# Minibinder variants against a thioredoxin domain-containing protein

Target, a thioredoxin domain-containing protein from Staphylococcaceae: MKETISTEDILGNIRDRERYIIFGYATMCKTCDIAETMLSVAASTRGISYERINLNFYKTLIEVYQIRSAPALLLFKNGRLVKEVYAFQSVTYLNEVLTEFLIDED

Starting binder: NLAQAAKTILDLAADVMNVAKLVSSRFARNKKAQRIDRSIERARRRGEKDPEIALQLLRDLLSELVKEGVLKKEVAEDVMRKAVEFVREAAQ

Predicted complex (target, then binder):
């Protein structure tokens, strides 16, 4: 059973959705599991979901968005990358990031 | 290494507790949640080094969050699995 989203589908979601969230991890990333636990709690309490991808298999996305490292949290609004988080810090911090992201500007 | 892992897990538990109380006043007033909160804080203050104690406190917290509807069961299960793996990797 294939569970891997294509690069085309990711780019389509970025283009077509008002908001799109990507969590990027890598193999051989010792901190990625703890980082994702923090993100998953913050996202779950707000009823939002995110796309989980292994950056090792998405080199085009790394190049296009200049993704610097793993773990990475990428927040897209109306086709534009508006926030990059590489230091996840805490569930509290991520809750603040997501709260700001969900606020309607204008 | 294991002592640092225990601290990391306890800090995660305290962090999750704080966010849970912020988003749900019912959870914040829950007596069992308050007992778990005190247990987490006591463990943090004493510099608890046993990661199994830290994992049990995290499990207790997540279980209560699922019961109160603050967190989906699937998320709680995934968090626990990742926390256990993190501790196992720190032991190597």
């Amino acid at each position: 059973m294939k569970e891997t989203i294509s690069t085309e589908d990711i780019l389509g979601n970025i283009r077509d959705r008002e908001r799109y969230i990507i969590f990027g991890y890598a193999t051989m990333c010792k901190t990625c599991d703890i980082a994702e636990t923090m993100l998953s709690v913050a996202a779950s309490t707000r009823g939002i979901s995110y796309e989980r991808i292994n950056l090792n298999f998405y080199k085009t996305l790394i190049e296009v968005y200049q993704i610097r490292s793993a773990p990475a949290l990428l927040l897209f609004k109306n086709g534009r990358l508006v926030k990059e988080v590489y230091a996840f810090q805490s569930v509290t911090y991520l809750n603040e990031v997501l709260t700001e992201f969900l606020i309607d500007e204008d | 290494n294991l002592a640092q892992a225990a601290k990391t897990i306890l800090d995660l538990a305290a962090d999750v507790m704080n966010v849970a109380k912020l988003v749900s006043s019912r959870f914040a007033r829950n007596k069992k949640a308050q007992r778990i909160d005190r247990s987490i804080e006591r463990a943090r203050r004493r510099g608890e080094k046993d990661p199994e104690i830290a994992l049990q406190l995290l499990r207790d917290l997540l279980s209560e969050l699922v019961k109160e509807g603050v967190l989906k069961k699937e998320v709680a299960e995934d968090v626990m699995r990742k926390a256990v793996e993190f501790v196992r990797e720190a032991a190597q």

All structures and effects on binding described here were computed, and none was measured experimentally.

## 1. L12T

L12T put a smaller, more polar side chain in binder helix 1, where L12 had grazed target T37, M38 and V91. In short, the substitution pushed predicted binding downward, and the starting design remained the current lead. The variant could not be placed reliably on the target. Leucine probably helped cover a largely nonpolar patch, despite its light contact.

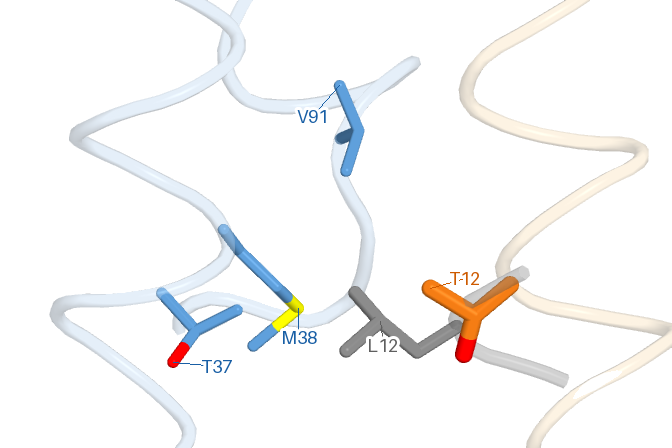
L12T beside target T37, M38 and V91, with the old side chain in gray, the new one in orange and target residues in blue. Each close-up shows one of several predicted models, with close polar atoms joined by dashes; only those that persist from model to model count as bonds in the text.

## 2. K82L

K82L removed the charge from a binder helix 5 residue that had formed a salt bridge with target E36. With the current lead as the baseline, it lowered predicted affinity and was dropped. No dependable pose emerged, but leucine was plausibly a poorer neighbor than lysine for this acidic part of the target.

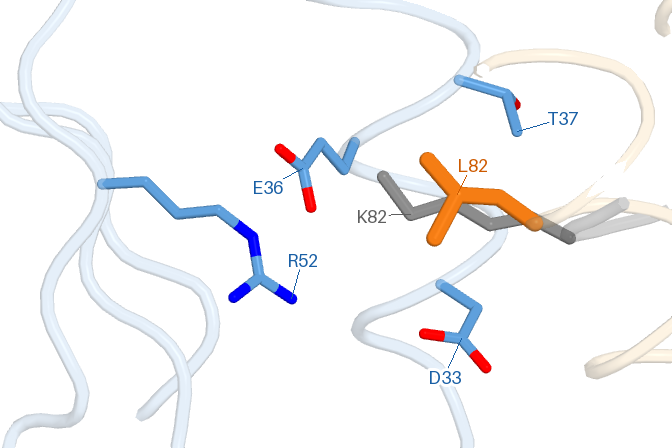
K82L with target D33, E36, T37 and R52.

## 3. V79P

V79P placed proline in binder helix 5, where valine had rested against target T37. This variant was predicted to bind more loosely than the current lead and was set aside. Its contacts were uncertain. Proline lacks the backbone NH needed for helical hydrogen bonding, so it may have distorted the helix.

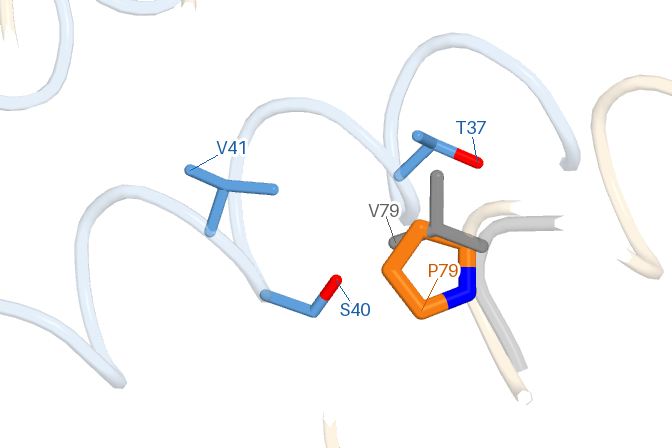
V79P with target T37, S40 and V41.

## 4. D15T

D15T replaced an aspartate in binder helix 1 that had lain against target S90 and V91 and hydrogen-bonded to the backbone of V91 and T92, as well as to the T92 side chain. Against the current lead, the computed result was far worse, and D15 stayed. The modeling gave no trustworthy pose. Threonine's neutral hydroxyl probably could not replace a carboxylate that accepted hydrogen bonds from neighboring donors at once.

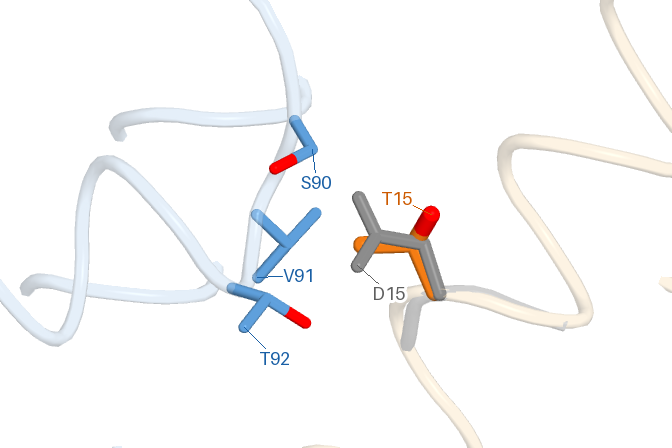
D15T laid onto the earlier design's pose, with target S90, V91 and T92.

## 5. V79Y

V79Y introduced a large aromatic ring where the binder's valine had met target T37. With this substitution, predicted affinity fell sharply, and the current lead was unchanged. The variant's position on the target was unresolved. A likely explanation was that tyrosine needed more room than the gap between helix 5 and the target allowed.

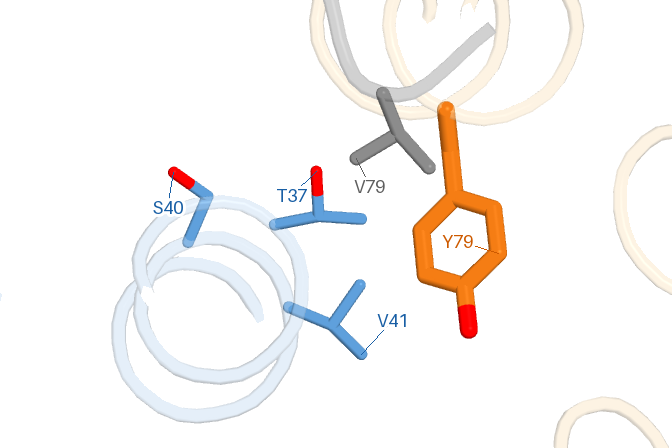
V79Y with target T37, S40 and V41.

## 6. D15L

D15L exchanged the binder aspartate that hydrogen-bonded to target V91 and T92 for a nonpolar residue of similar shape. Put simply, it drove predicted binding steeply downward and was not kept. No reliable complex was obtained. Leucine's side chain cannot accept hydrogen bonds, so it would probably have covered the target's donors without satisfying them.

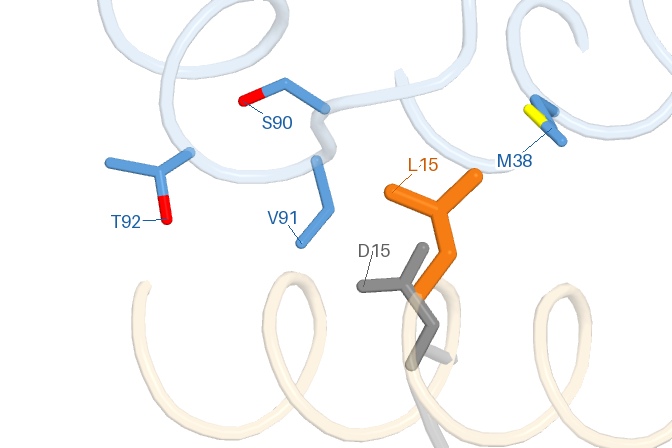
D15L with target M38, S90, V91 and T92.

## 7. V75L

V75L lengthened a side chain in binder helix 5 that had sat against target S40 and S44. Relative to the current lead, it reduced the expected affinity, so valine stayed. The new contacts could not be assigned with confidence. Small serines let a helix approach closely, and the longer leucine may have held the surfaces apart.

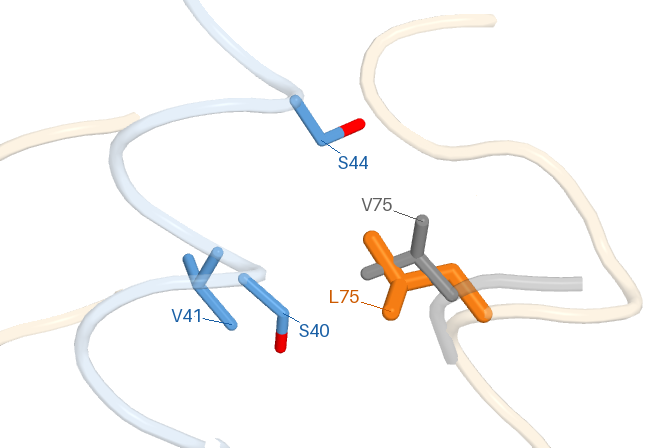
V75L with target S40, V41 and S44.

## 8. L71D

L71D put a negative charge in a binder loop, where leucine had made a hydrophobic contact with target V41. The variant was predicted to hold the target much more loosely and was discarded. It had no well-defined pose. Aspartate likely gave up the nonpolar packing and would also have been costly to strip of water beside a valine.

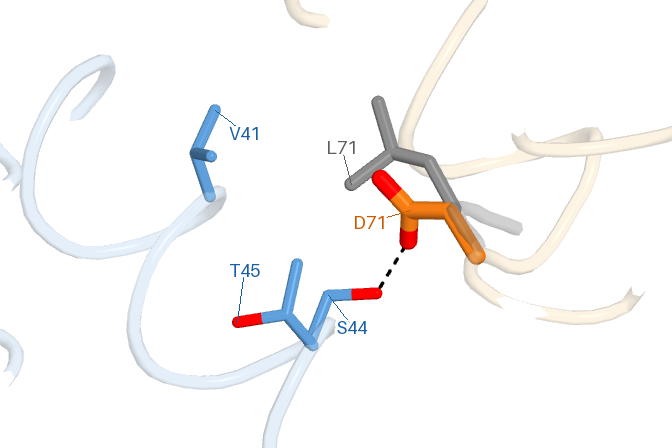
L71D with target V41, S44 and T45.

## 9. L65M

L65M placed a longer, more flexible side chain in binder helix 4, at a position with no consistent target contact. The computed comparison with the current lead came out better, and the substitution was carried forward. M65 brushed target T45, and binder K72 gained a backbone hydrogen bond with target S44. Since methionine's own contact was light, it may have acted partly by settling the nearby binder loop against the target.

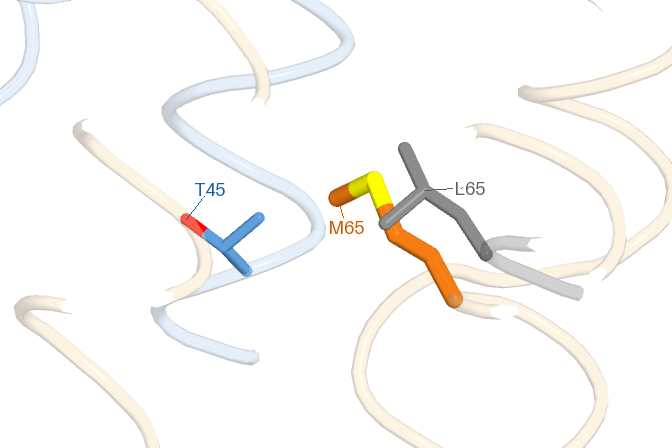
L65M with target T45.

## 10. G47E

G47E added an acidic side chain to a binder loop, where glycine had made no lasting contact with the target. With it, predicted affinity stayed about where it was, and the L65M design remained the current lead. E47 did not engage the target either, which probably explained the lack of effect.

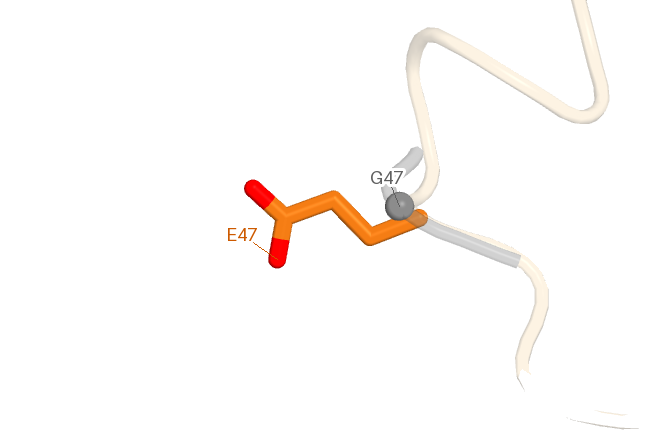
G47E, with no target residue near enough to be drawn.

## 11. E85K

E85K reversed a charge in binder helix 5, where glutamate had had no regular partner on the target. Overall, it pushed predicted binding upward, making L65M/E85K the current lead. K85 formed a salt bridge with target D33, and binder K82 came to rest against target T37. The gain likely came from offering an acidic patch a complementary charge in place of a repelling one.

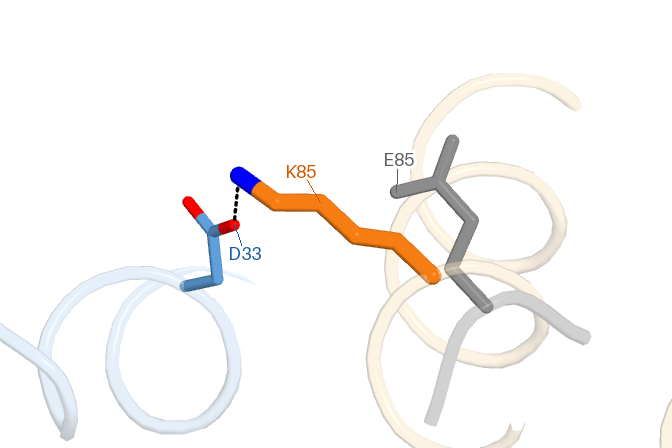
E85K with target D33.

## 12. E52M

E52M swapped an acidic residue for a nonpolar one in binder helix 4, at a site without sustained target contact. Taking the current lead as the reference, modeled affinity held near baseline, and the substitution was not adopted. M52 also stayed off the target, so its chemistry apparently mattered little to the interface.

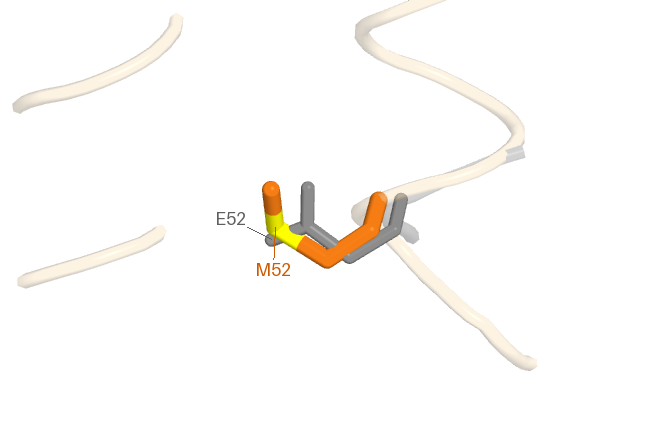
E52M, with no target residue within drawing range.

## 13. E64D

E64D shortened an acidic side chain in binder helix 4 that had not steadily touched the target. The variant was predicted to bind much like the current lead and was left behind. D64 found no target partner. Although adjacent to binder M65, it presumably changed little because it kept the charge and lay outside the interface.

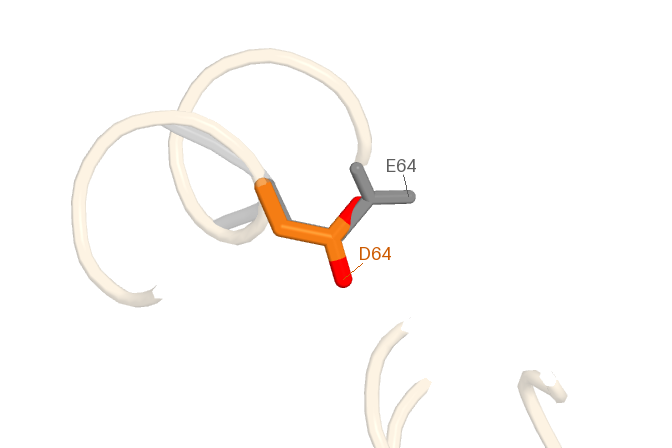
E64D, with no target residue close enough to show.

## 14. V79S

V79S put a small polar residue where the binder's valine had leaned on target T37. The predictions rated it roughly equivalent to the current lead, which kept V79. S79 only skimmed target T37, S40 and V41, and binder K82 lost its contact with T37. Together with the proline and tyrosine results, this suggested that fitting a tight space with the helix intact mattered more here than hydrophobicity.

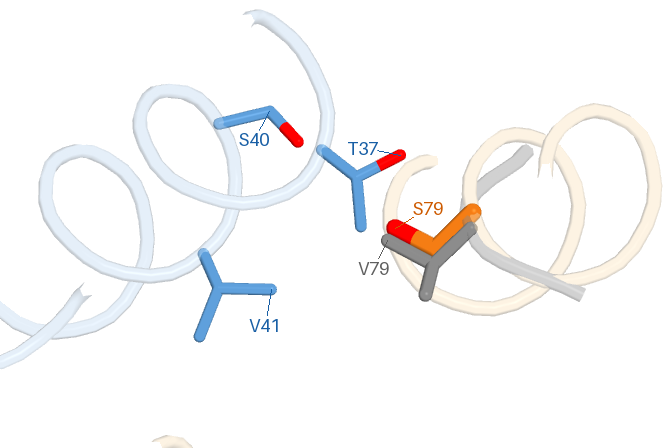
V79S with target T37, S40 and V41.

## 15. D15N

D15N converted the binder carboxylate that bonded to target V91 and T92 into a neutral amide of nearly the same size. With this change, computed affinity dropped steeply, and aspartate was retained. N15 still lay against target S90 and V91 and bonded to the V91 backbone, but the hydrogen bonds to the backbone and side chain of T92 were gone. Shape alone therefore seemed insufficient, as asparagine lacks the charge and trades an acceptor oxygen for a donor group.

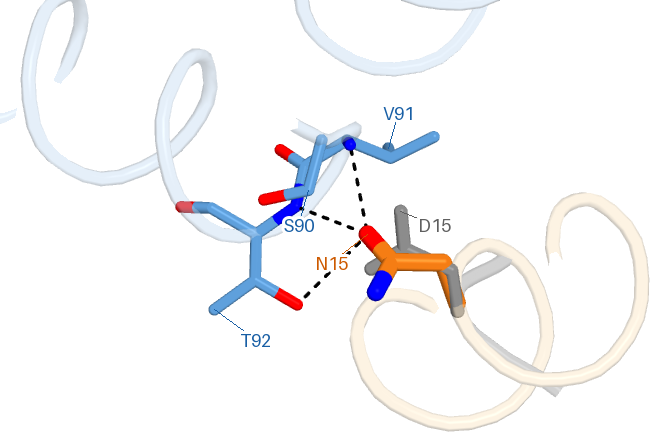
D15N with target S90, V91 and T92.

## 16. V79N

V79N brought an amide into the binder position where valine had contacted target T37. In essence, it sent predicted binding far downward and was dropped. N79 kept the T37 contact and added a hydrogen bond to target S40, so the contacts alone did not explain the loss. The amide, larger than serine's side chain, may have cost more to bury in this narrow space than the new bond repaid.

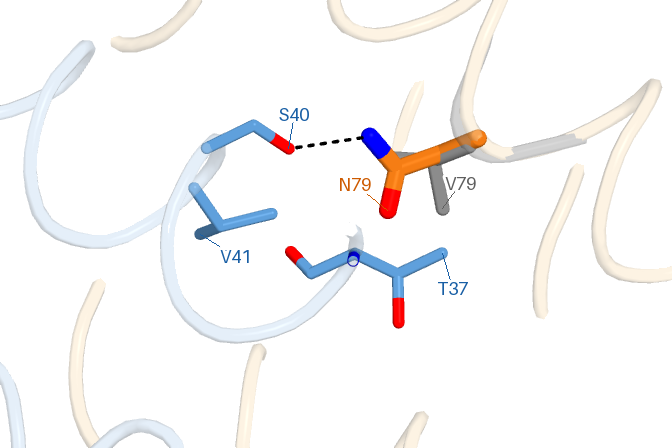
V79N with target T37, S40 and V41.

## 17. A83Q

A83Q extended a side chain in binder helix 5, where alanine had made no stable target contact. Compared with the current lead, it raised predicted affinity and was kept alongside L65M/E85K. Q83 lightly touched target I34 and T37, and binder L12 now packed against T37. Meanwhile, binder K82 lost both its salt bridge with target E36 and its contact with T37. The binder may have seated itself more favorably, though these mixed changes gave no clear cause.

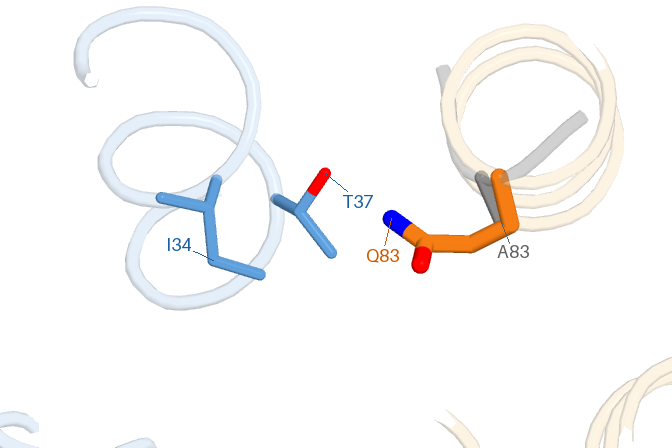
A83Q with target I34 and T37.

## 18. K72H

K72H altered the binder loop residue that shared a backbone hydrogen bond with target S44. This variant was expected to bind about as tightly as the current lead and was not carried forward. H72 preserved the bond and also rested against S44. The bond appeared indifferent to the side-chain exchange, and the added contact evidently contributed little.

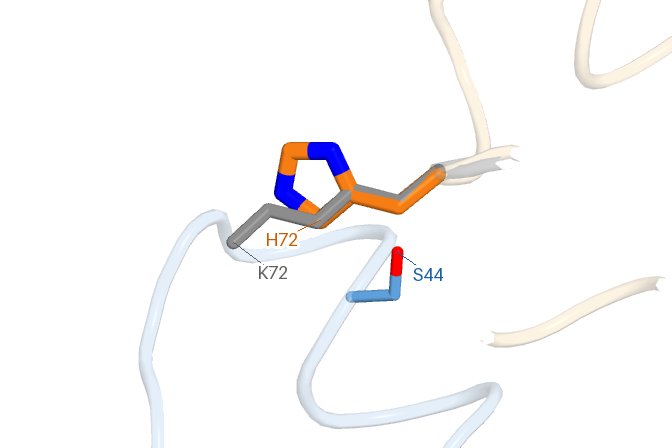
K72H with target S44.

## 19. D15E

D15E kept the charge but lengthened the binder side chain that sat against target S90 and V91 and bonded to V91 and T92. Set against the current lead, the modeled outcome was worse, so D15 remained. E15 still touched V91 and bonded to the backbone and side chain of T92, but lost the S90 contact and the V91 backbone bond. Binder K82 regained its salt bridge with target E36. The extra methylene probably moved the carboxylate out of register with the target's donors.

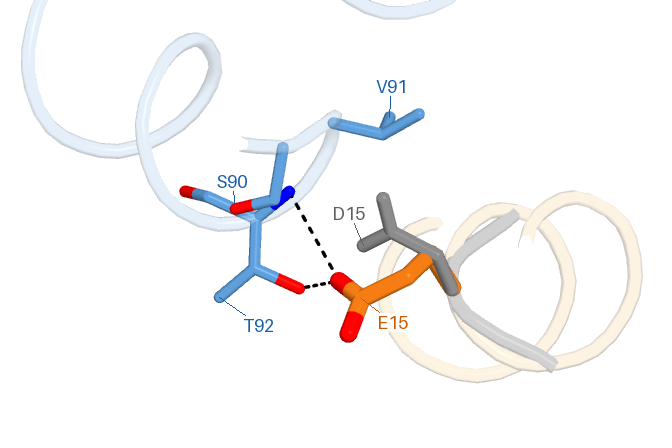
D15E with target S90, V91 and T92.

## Overall result

The best design carried L65M/A83Q/E85K. It was predicted to bind far better than the starting design, and its interface was modeled with confidence.

Final binder: NLAQAAKTILDLAADVMNVAKLVSSRFARNKKAQRIDRSIERARRRGEKDPEIALQLLRDLLSEMVKEGVLKKEVAEDVMRKQVKFVREAAQ

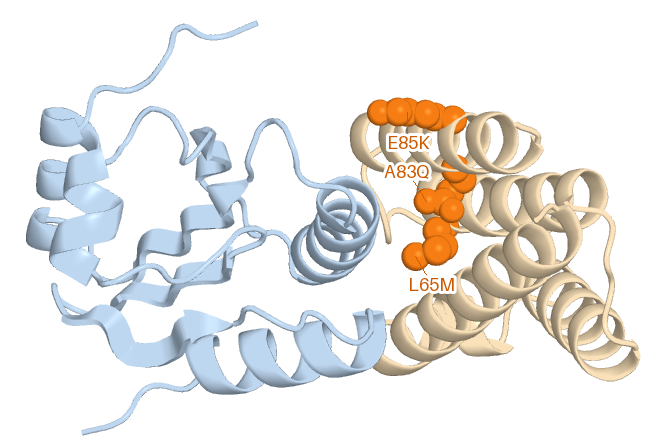
The whole final complex, with the target in pale blue, the binder in pale orange and the L65M/A83Q/E85K side chains as orange spheres.

## What the predictions favored for this target

The clearest preference was for aspartate at binder position 15, accepting hydrogen bonds from target V91 and T92. Both charge and length appeared to matter: threonine, leucine and asparagine were far worse in the predictions, and even glutamate was worse.

Nonpolar binder residues supplied much of the remaining modeled interface. In the final design, L12 met target T37, V16 and L71 met target V41, V19 met target V91, T92 and N95, and V23 and V70 met target T45. Of these, only L12 and L71 were varied, and leucine was favored over the polar or charged replacement at each.

Along binder helix 5, the predictions favored compact side chains facing target T37, S40 and S44: valine at 75, and valine or serine at 79. Farther along, they favored glutamine at 83 and lysine at 85, the latter paired with target D33. Lysine also outranked leucine at 82, although it ended up against D33 and its salt bridge with target E36 appeared dispensable. Methionine was preferred at binder position 65, near target T45, while the substitutions at noncontacting positions 47, 52 and 64 made little difference.

The predictions argued against replacing binder D15, putting a charge at 71, making 12 smaller and polar, placing leucine at 75 or 82, and using proline, tyrosine or asparagine at 79.